# A nanobody against a RelE/ParE family toxin

How does a protein hold on to a surface that mixes an exposed strand edge, greasy helical side chains and charges of both signs? Backbone groups need partners in the right geometry, nonpolar patches need a close fit, and any charge that gets covered must be compensated for the water it loses. That was the problem posed by this site on a bacterial type II toxin-antitoxin system toxin of the RelE/ParE family.

The target: MFSIEYYNEAVQRDILALPAPLLARYAGLTRRMTIDGPNLAEPHTKAFGDGLFELRLKATNGIARVFYCTLVGRRIVMLHGSVKKTQTTPVRHRRLAEIRMRNVKKC

The starting binder, a nanobody of 117 residues: EVQLVESGGGLVQPGGSLRLSCVGSGRPPSFATAGWYRQAPGQEPEFLARIFPKSEIRYADSVKGRFTISRDLAKSTVYLQMDYLKPEDTAVYYCNAMFQERNRMAWGQGTQVTVSS

Predicted starting complex, target first:
Amino acid sequence: MFSIEYYNEAVQRDILALPAPLLARYAGLTRRMTIDGPNLAEPHTKAFGDGLFELRLKATNGIARVFYCTLVGRRIVMLHGSVKKTQTTPVRHRRLAEIRMRNVKKC
Amino acid sequence: EVQLVESGGGLVQPGGSLRLSCVGSGRPPSFATAGWYRQAPGQEPEFLARIFPKSEIRYADSVKGRFTISRDLAKSTVYLQMDYLKPEDTAVYYCNAMFQERNRMAWGQGTQVTVSS
């Protein structure tokens, strides 16, 4: 099974503050990831290469994105979550996730 | 590895009550936050309640006033008191917790709650 960790308490708090329908989607999909692995495929996840992924959440009251990465030892690290106004992810969110992925991979 | 174990599910008549428990096993965990979700067959998962380190609590609107989340820090246990149960509360109930150590997440295996005449 895969384990799920959070980059820090702020990332954890931000994701847990998602509106309830989106939080429920997050919970269901991340539970599947612990069993099936980090790549649930489109439309649920997008893989960017180098172990960087984006979890795509859609519910009746909005859209959210959660970036995460994989580490050796079946570990998944949640890097950054945000509520979206559009289907596209602003470049700054992906850039932040990439920086954090480099930080966790350094040890 | 730390595991979560839910208990207290079962069969109950409409209008009845149940108290679910969720206990951390292994190393004594320091819960950063813990919460409850449910899922009925063929349905989307539903968030129910979450309690945070400073005892801040969040409830879903669908259960507010009927369900109460609480915890006993000495026993590393989180509870869900469910009152005035209805047939639509029938589902598998899951505990989810995040531990302060390493910001790690854990799920329980779930406990069945059935509300039927």

Every structure and every effect on binding here came from computational prediction, so take them as plausible guesses rather than measurements. Numbering runs sequentially along each chain, without an antibody scheme.

At the start, the binder's CDR3 lay along the target's first strand. Binder M105 and N103 made backbone hydrogen bonds to target I4 and Y6, and binder R102 formed a salt bridge with target E5. CDR2 and the framework covered the neighbouring helices, including target L16, L23, A27 and R31. Each step made one mutation in the working design, meaning the best binder so far.

## N to M at position 103

This CDR3 mutation left the binder, by prediction, no more or less sticky toward the target. Methionine kept the backbone hydrogen bond and packing with target Y6, and traded contact with N8 for E9 and Q12. The starting sequence remained the working design.

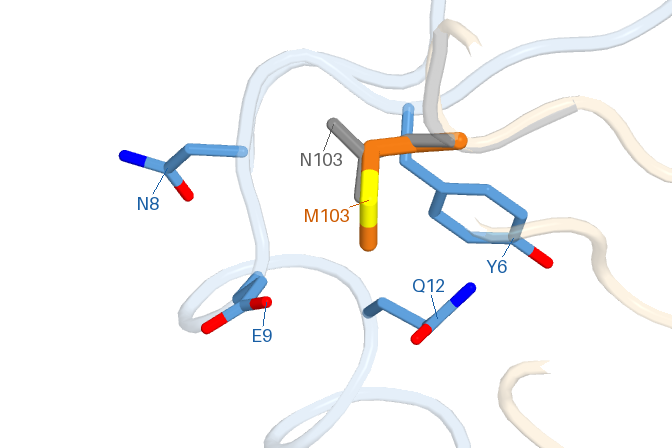
N to M at position 103, with the old side chain gray, the new one orange, and target Y6, N8, E9 and Q12 blue. The close-ups each come from a single predicted structure, whose polar contacts are dashed; the description keeps to bonds found in a majority of the models.

## N to D at position 103

With aspartate here, the binder likely ranked below the working design. The residue lost all steady contact with the target, and binder R102 lost its salt bridge. Perhaps a negative charge sat poorly near target E5 and E9. The mutation was dropped.

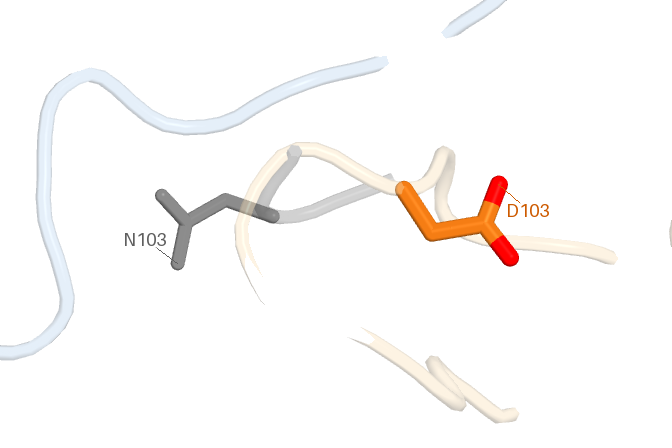
N to D at position 103, with the old binder laid onto the new pose and no target residue close enough to draw.

## R to H at position 102

The predicted effect of histidine at this CDR3 position was unfavorable for binding. Arginine had paired with target E5, although near the like charge of target R75; histidine held nothing steadily. Binder R104 took over the salt bridge, but binder N103 lost its backbone bond to Y6, suggesting that the loop had shifted. Arginine stayed.

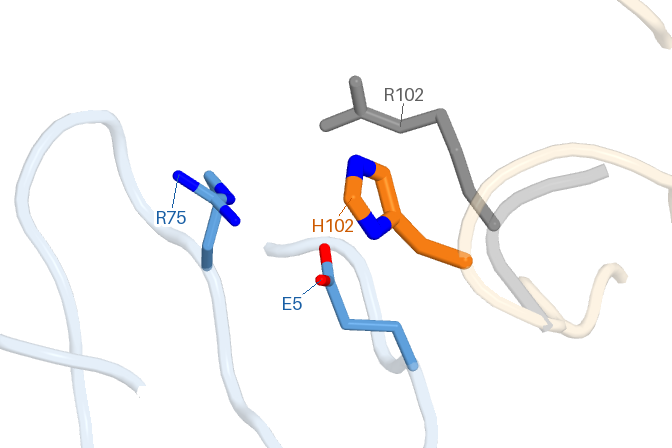
R to H at position 102, with target E5 and R75.

## R to P at position 102

Once proline was introduced, the nanobody became a far weaker binder in the prediction, and no reliable bound arrangement emerged. Proline removes the charge, lacks a backbone NH and restricts the chain, so it may have distorted the stretch that pairs with the target strand. It was discarded.

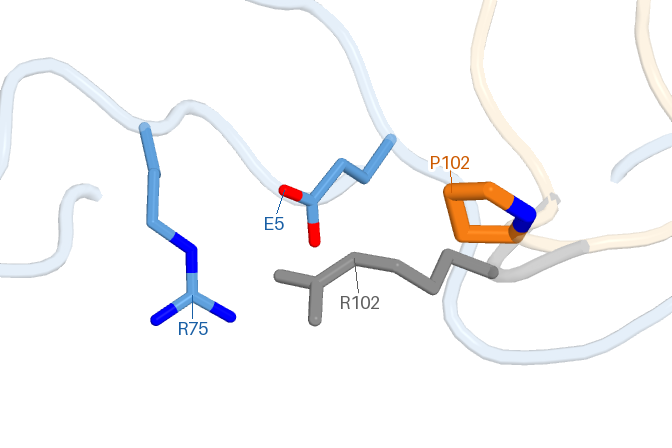
R to P at position 102, with target E5 and R75.

## N to Y at position 103

As I read the prediction, tyrosine was a gain for binding. Asparagine had touched target Y6 and N8, and the ring extended that to E9 and Q12, although the backbone bond to Y6 disappeared. Broader packing plausibly made up for that loss. Y103 entered the working design.

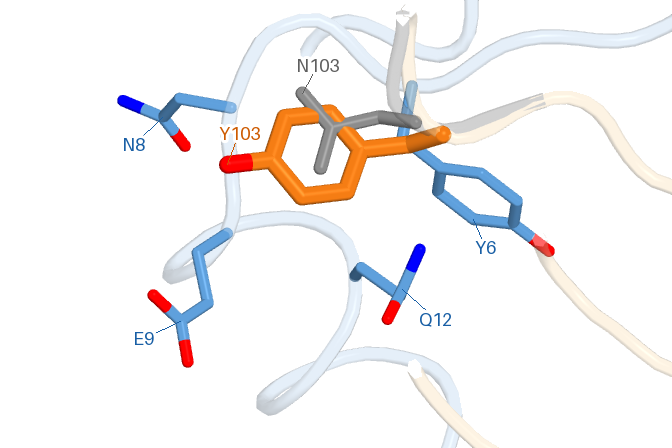
N to Y at position 103, with target Y6, N8, E9 and Q12.

## M to V at position 98

Valine at this CDR3 position rendered the modelled binder stickier. It kept methionine's contacts with target Y6 and Q12 but gave up L16. Around it, binder T33 reached Q12, binder F52 reached A17, and binder Y103 recovered the backbone bond to Y6 while releasing Q12. I infer that the shorter, branched side chain let its neighbours settle. The working design now carried V98 and Y103.

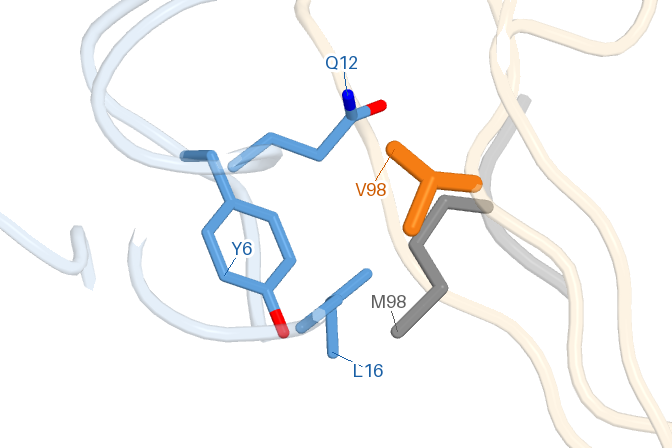
M to V at position 98, with target Y6, Q12 and L16.

## P to Y at position 53

With tyrosine at this CDR2 position, the binder likely ranked alongside the working design. Proline had only grazed target E9, and tyrosine found no lasting partner, while binder F52 lost A17. The position seemed peripheral, and proline stayed.

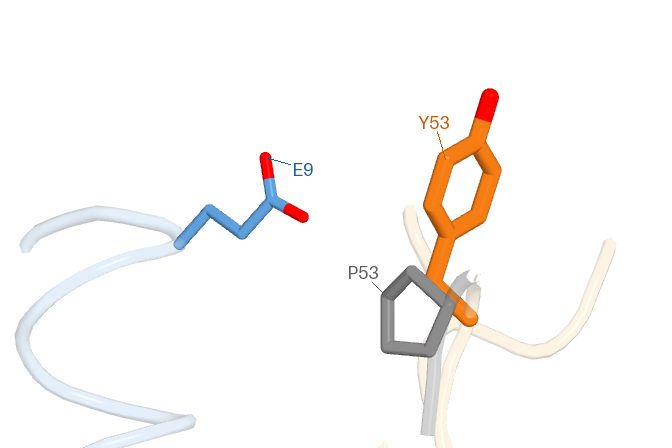
P to Y at position 53, with target E9.

## M to K at position 105

The computed effect of lysine at this CDR3 position was strongly unfavorable. Both residues made the backbone bond to target I4 and packed against it, so the contacts did not explain the drop. My inference is that placing a charge against a nonpolar side chain carried a heavy desolvation cost. Methionine was retained.

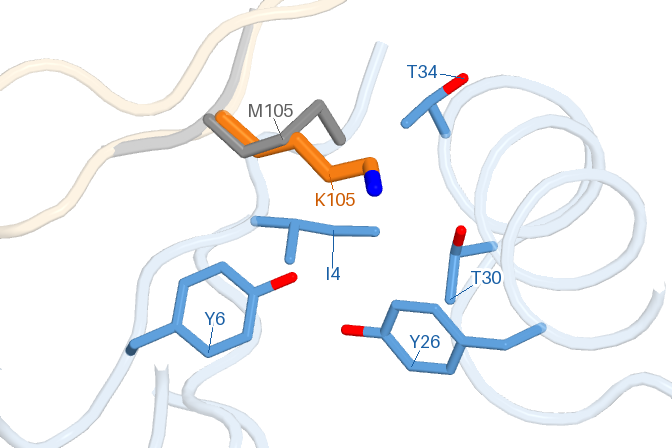
M to K at position 105, with target I4, Y6, Y26, T30 and T34.

## R to Y at position 50

Once tyrosine replaced this CDR2 arginine, predicted binding was neither tighter nor weaker. The ring kept target L16 and added L23. Binder T33 exchanged packing on Q12 for a hydrogen bond and reached L16, while binder F52 lost A17. These shifts may have offset one another, and the working design stood.

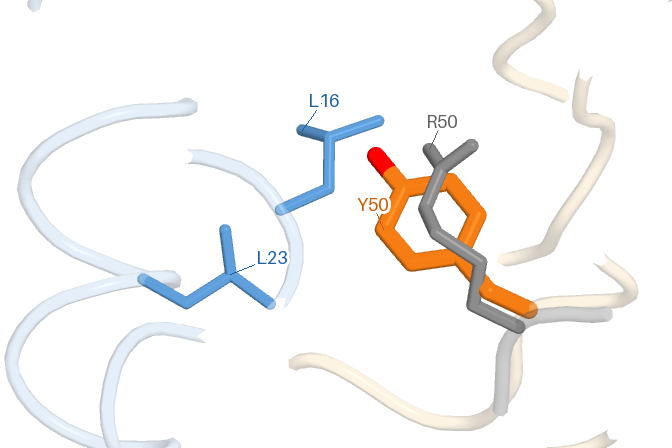
R to Y at position 50, with target L16 and L23.

## R to I at position 58

To my eye, this CDR2 mutation was a non-event for predicted binding. Arginine had hydrogen-bonded to the backbone of target L16 and L18 and rested on P19. Isoleucine touched A17 instead, and binder F47 picked up A20. Losing those bonds carried no evident cost, but arginine stayed.

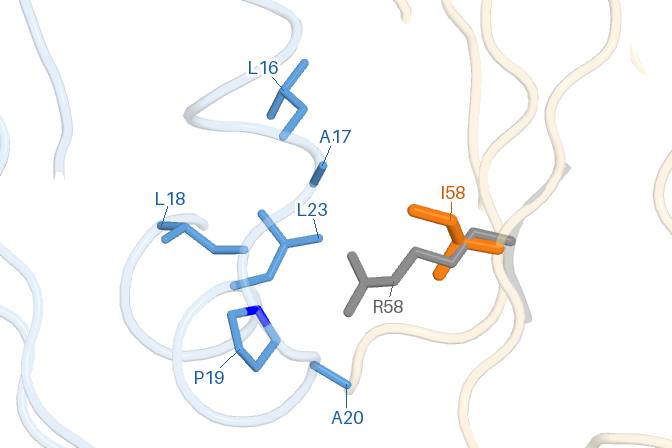
R to I at position 58, with target L16, A17, L18, P19, A20 and L23.

## R to K at position 102

Lysine made the modelled binder no more or less sticky. Despite its positive charge, it did not reproduce the salt bridge and merely brushed target E5 and Y6. Perhaps the bridge's benefit had been partly cancelled by repulsion from target R75. The mutation was not kept.

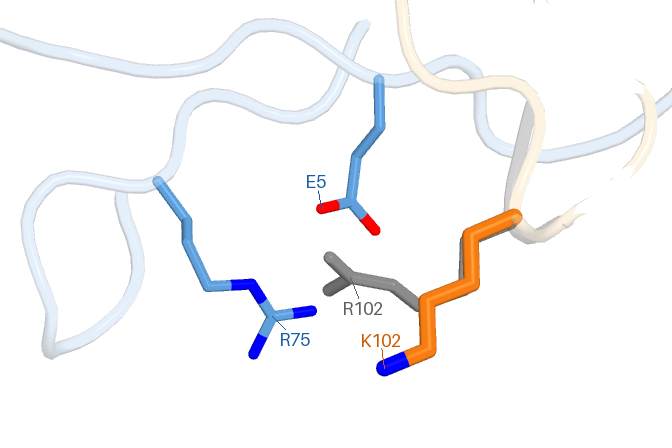
R to K at position 102, with target E5 and R75.

## P to R at position 53

With arginine here, the binder likely ranked level with the working design. It turned a glancing contact with target E9 into packing and a salt bridge, while binder R58 lost its bond to L18. An ion pair at the edge of an interface competes with water, which may explain the lack of return. Proline remained.

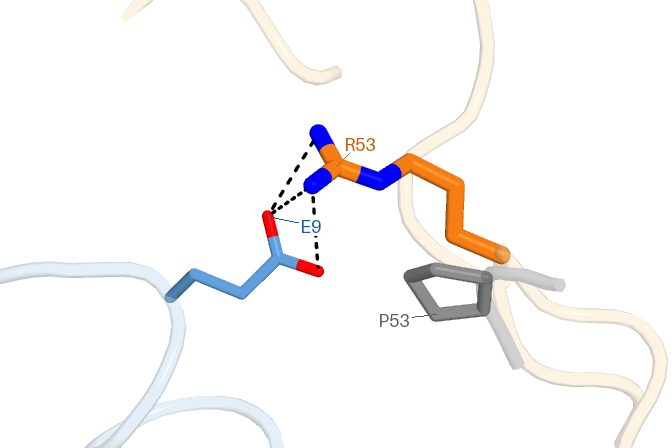
P to R at position 53, with target E9.

## Y to W at position 103

The predicted effect of tryptophan was neutral. It kept tyrosine's backbone bond to target Y6 and its packing on Y6, N8 and E9, while binder T33 and F52 lost Q12 and A17, respectively. The larger ring found no new partner, and tyrosine stayed.

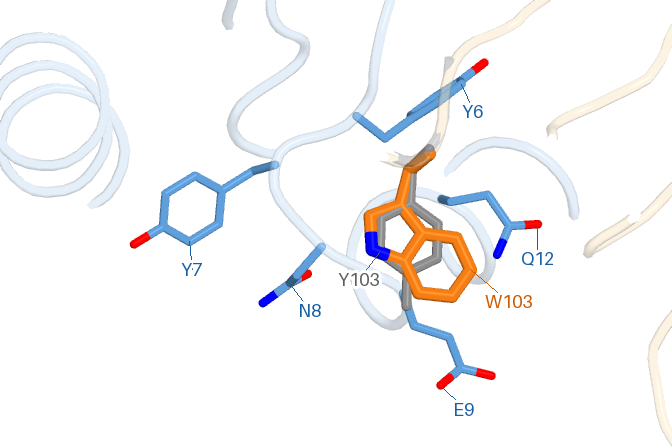
Y to W at position 103, with target Y6, Y7, N8, E9 and Q12.

## R to L at position 58

Once leucine was introduced, the nanobody was expected to bind neither more tightly nor more weakly. Like isoleucine, it replaced arginine's bonds to the target backbone with contact on A17. The shape of the branch apparently mattered little, and the working design was unchanged.

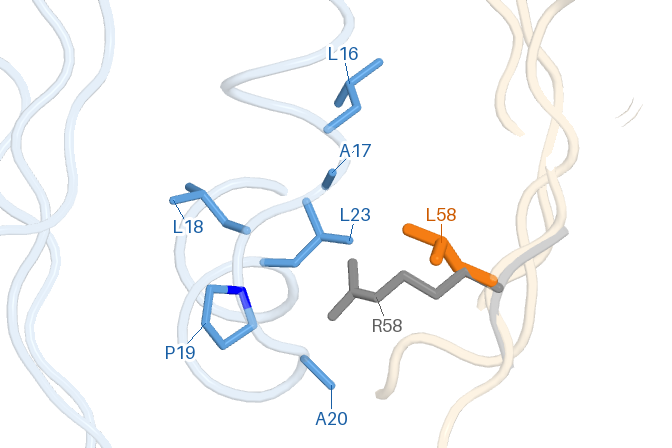
R to L at position 58, with target L16, A17, L18, P19, A20 and L23.

## R to Q at position 102

I read glutamine as a non-event in the prediction. It gave up the salt bridge and only skimmed target E5 and Y6. This design therefore seemed not to need a positive charge here, although arginine was retained.

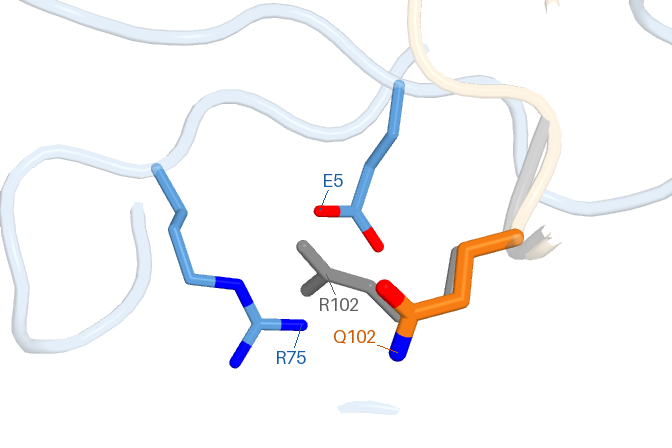
R to Q at position 102, with target E5 and R75.

## Y to N at position 103

Restoring asparagine left the binder about as sticky in the model. It kept the backbone bond and packing with target Y6, lost N8 and E9, and hydrogen-bonded to Q12, as did binder T33. Tyrosine had helped alongside M98, but with V98 its advantage was no longer apparent, so the two mutations may offer overlapping benefits. Y103 stayed.

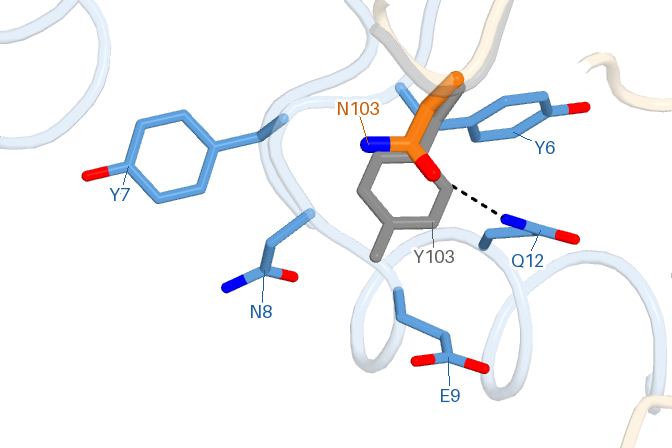
Y to N at position 103, with target Y6, Y7, N8, E9 and Q12.

## R to H at position 102, alongside V98 and Y103

With histidine in this background, the binder likely ranked beside the working design. The salt bridge gave way to faint contact with target E5 and Y6, and binder F47 gained A20. The same mutation had been unfavorable in the starting sequence, but this time the backbone bond at position 103 survived, suggesting a more securely seated loop. Arginine remained.

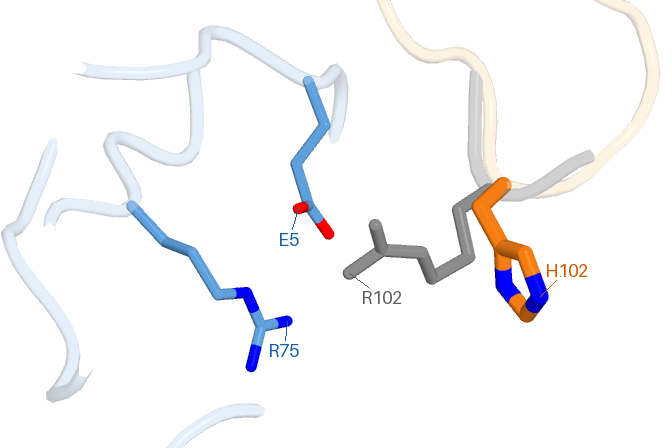
R to H at position 102, with target E5 and R75.

## R to A at position 58

The computed effect of alanine was neutral. It lost arginine's hold on target L16, L18 and P19 and made no steady contact of its own. Binder T33 hydrogen-bonded to Q12 and reached L16, and binder F47 touched A20. The long side chain appeared dispensable, but removing it brought no gain, so it stayed.

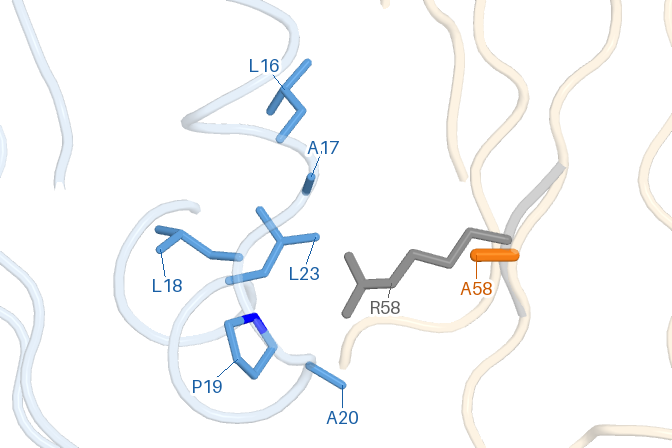
R to A at position 58, with target L16, A17, L18, P19, A20 and L23.

## P to N at position 53

Once asparagine went in, the modelled binder was neither tighter nor weaker. Proline's slight touch on target E9 vanished and nothing replaced it, as one might expect at the rim of the site. The mutation was not adopted.

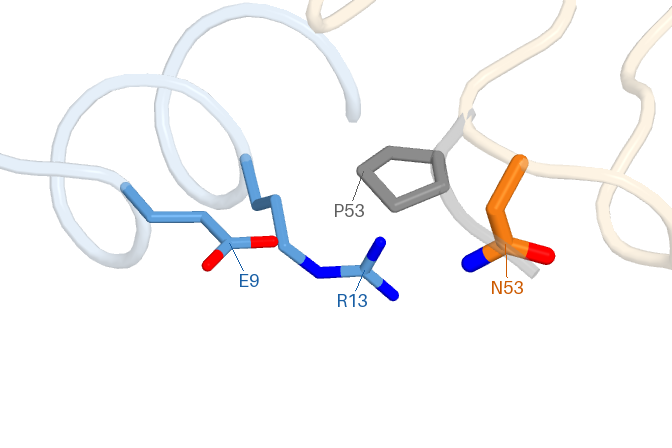
P to N at position 53, with target E9 and R13.

## The resulting design

The best design overall carried M to V at position 98 and N to Y at position 103. It was predicted to bind far better than the start, with a confidently modelled interface.

Its sequence: EVQLVESGGGLVQPGGSLRLSCVGSGRPPSFATAGWYRQAPGQEPEFLARIFPKSEIRYADSVKGRFTISRDLAKSTVYLQMDYLKPEDTAVYYCNAVFQERYRMAWGQGTQVTVSS

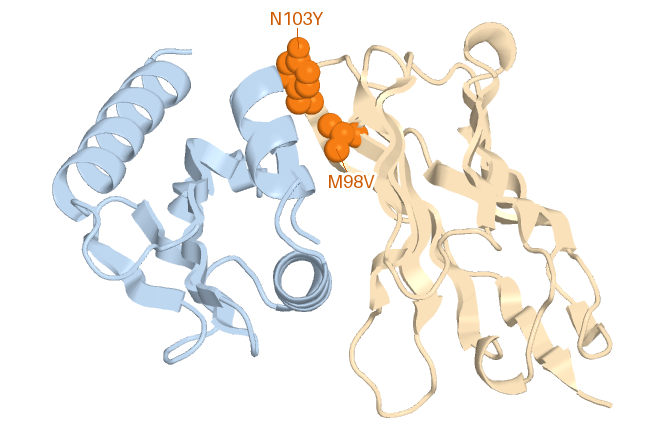
The whole final complex, with the target pale blue, the binder pale orange, and the side chains that differ from the start as orange spheres.

## What this target wants from a binder

The predictions favored a CDR3 paired with the target's strand edge, through backbone bonds from binder position 105 to I4 and from 103 to Y6. At 105 they favored nonpolar methionine, though lysine was the only alternative tried. At 98, compact valine against target Y6 and Q12 outperformed methionine. Position 103 suited uncharged side chains: tyrosine helped initially, and tryptophan or asparagine served about as well once V98 was present.

Across the helices, binder F47, R50 and F52 covered target L23, L16 and A17, while binder Y37, Y94 and W107 covered A27 and R31. Of these, only position 50 was varied, so the value of this largely aromatic surface remains an inference.

The predictions were indifferent to the replacements tried at binder positions 50, 53 and 58, and to lysine, glutamine or histidine at 102 in the improved design. What they disfavored lay along the strand pairing: lysine at 105 and, in the starting sequence, aspartate at 103 and proline or histidine at 102. Overall, they favored a well-seated CDR3 with uncharged packing over extra salt bridges at the rim.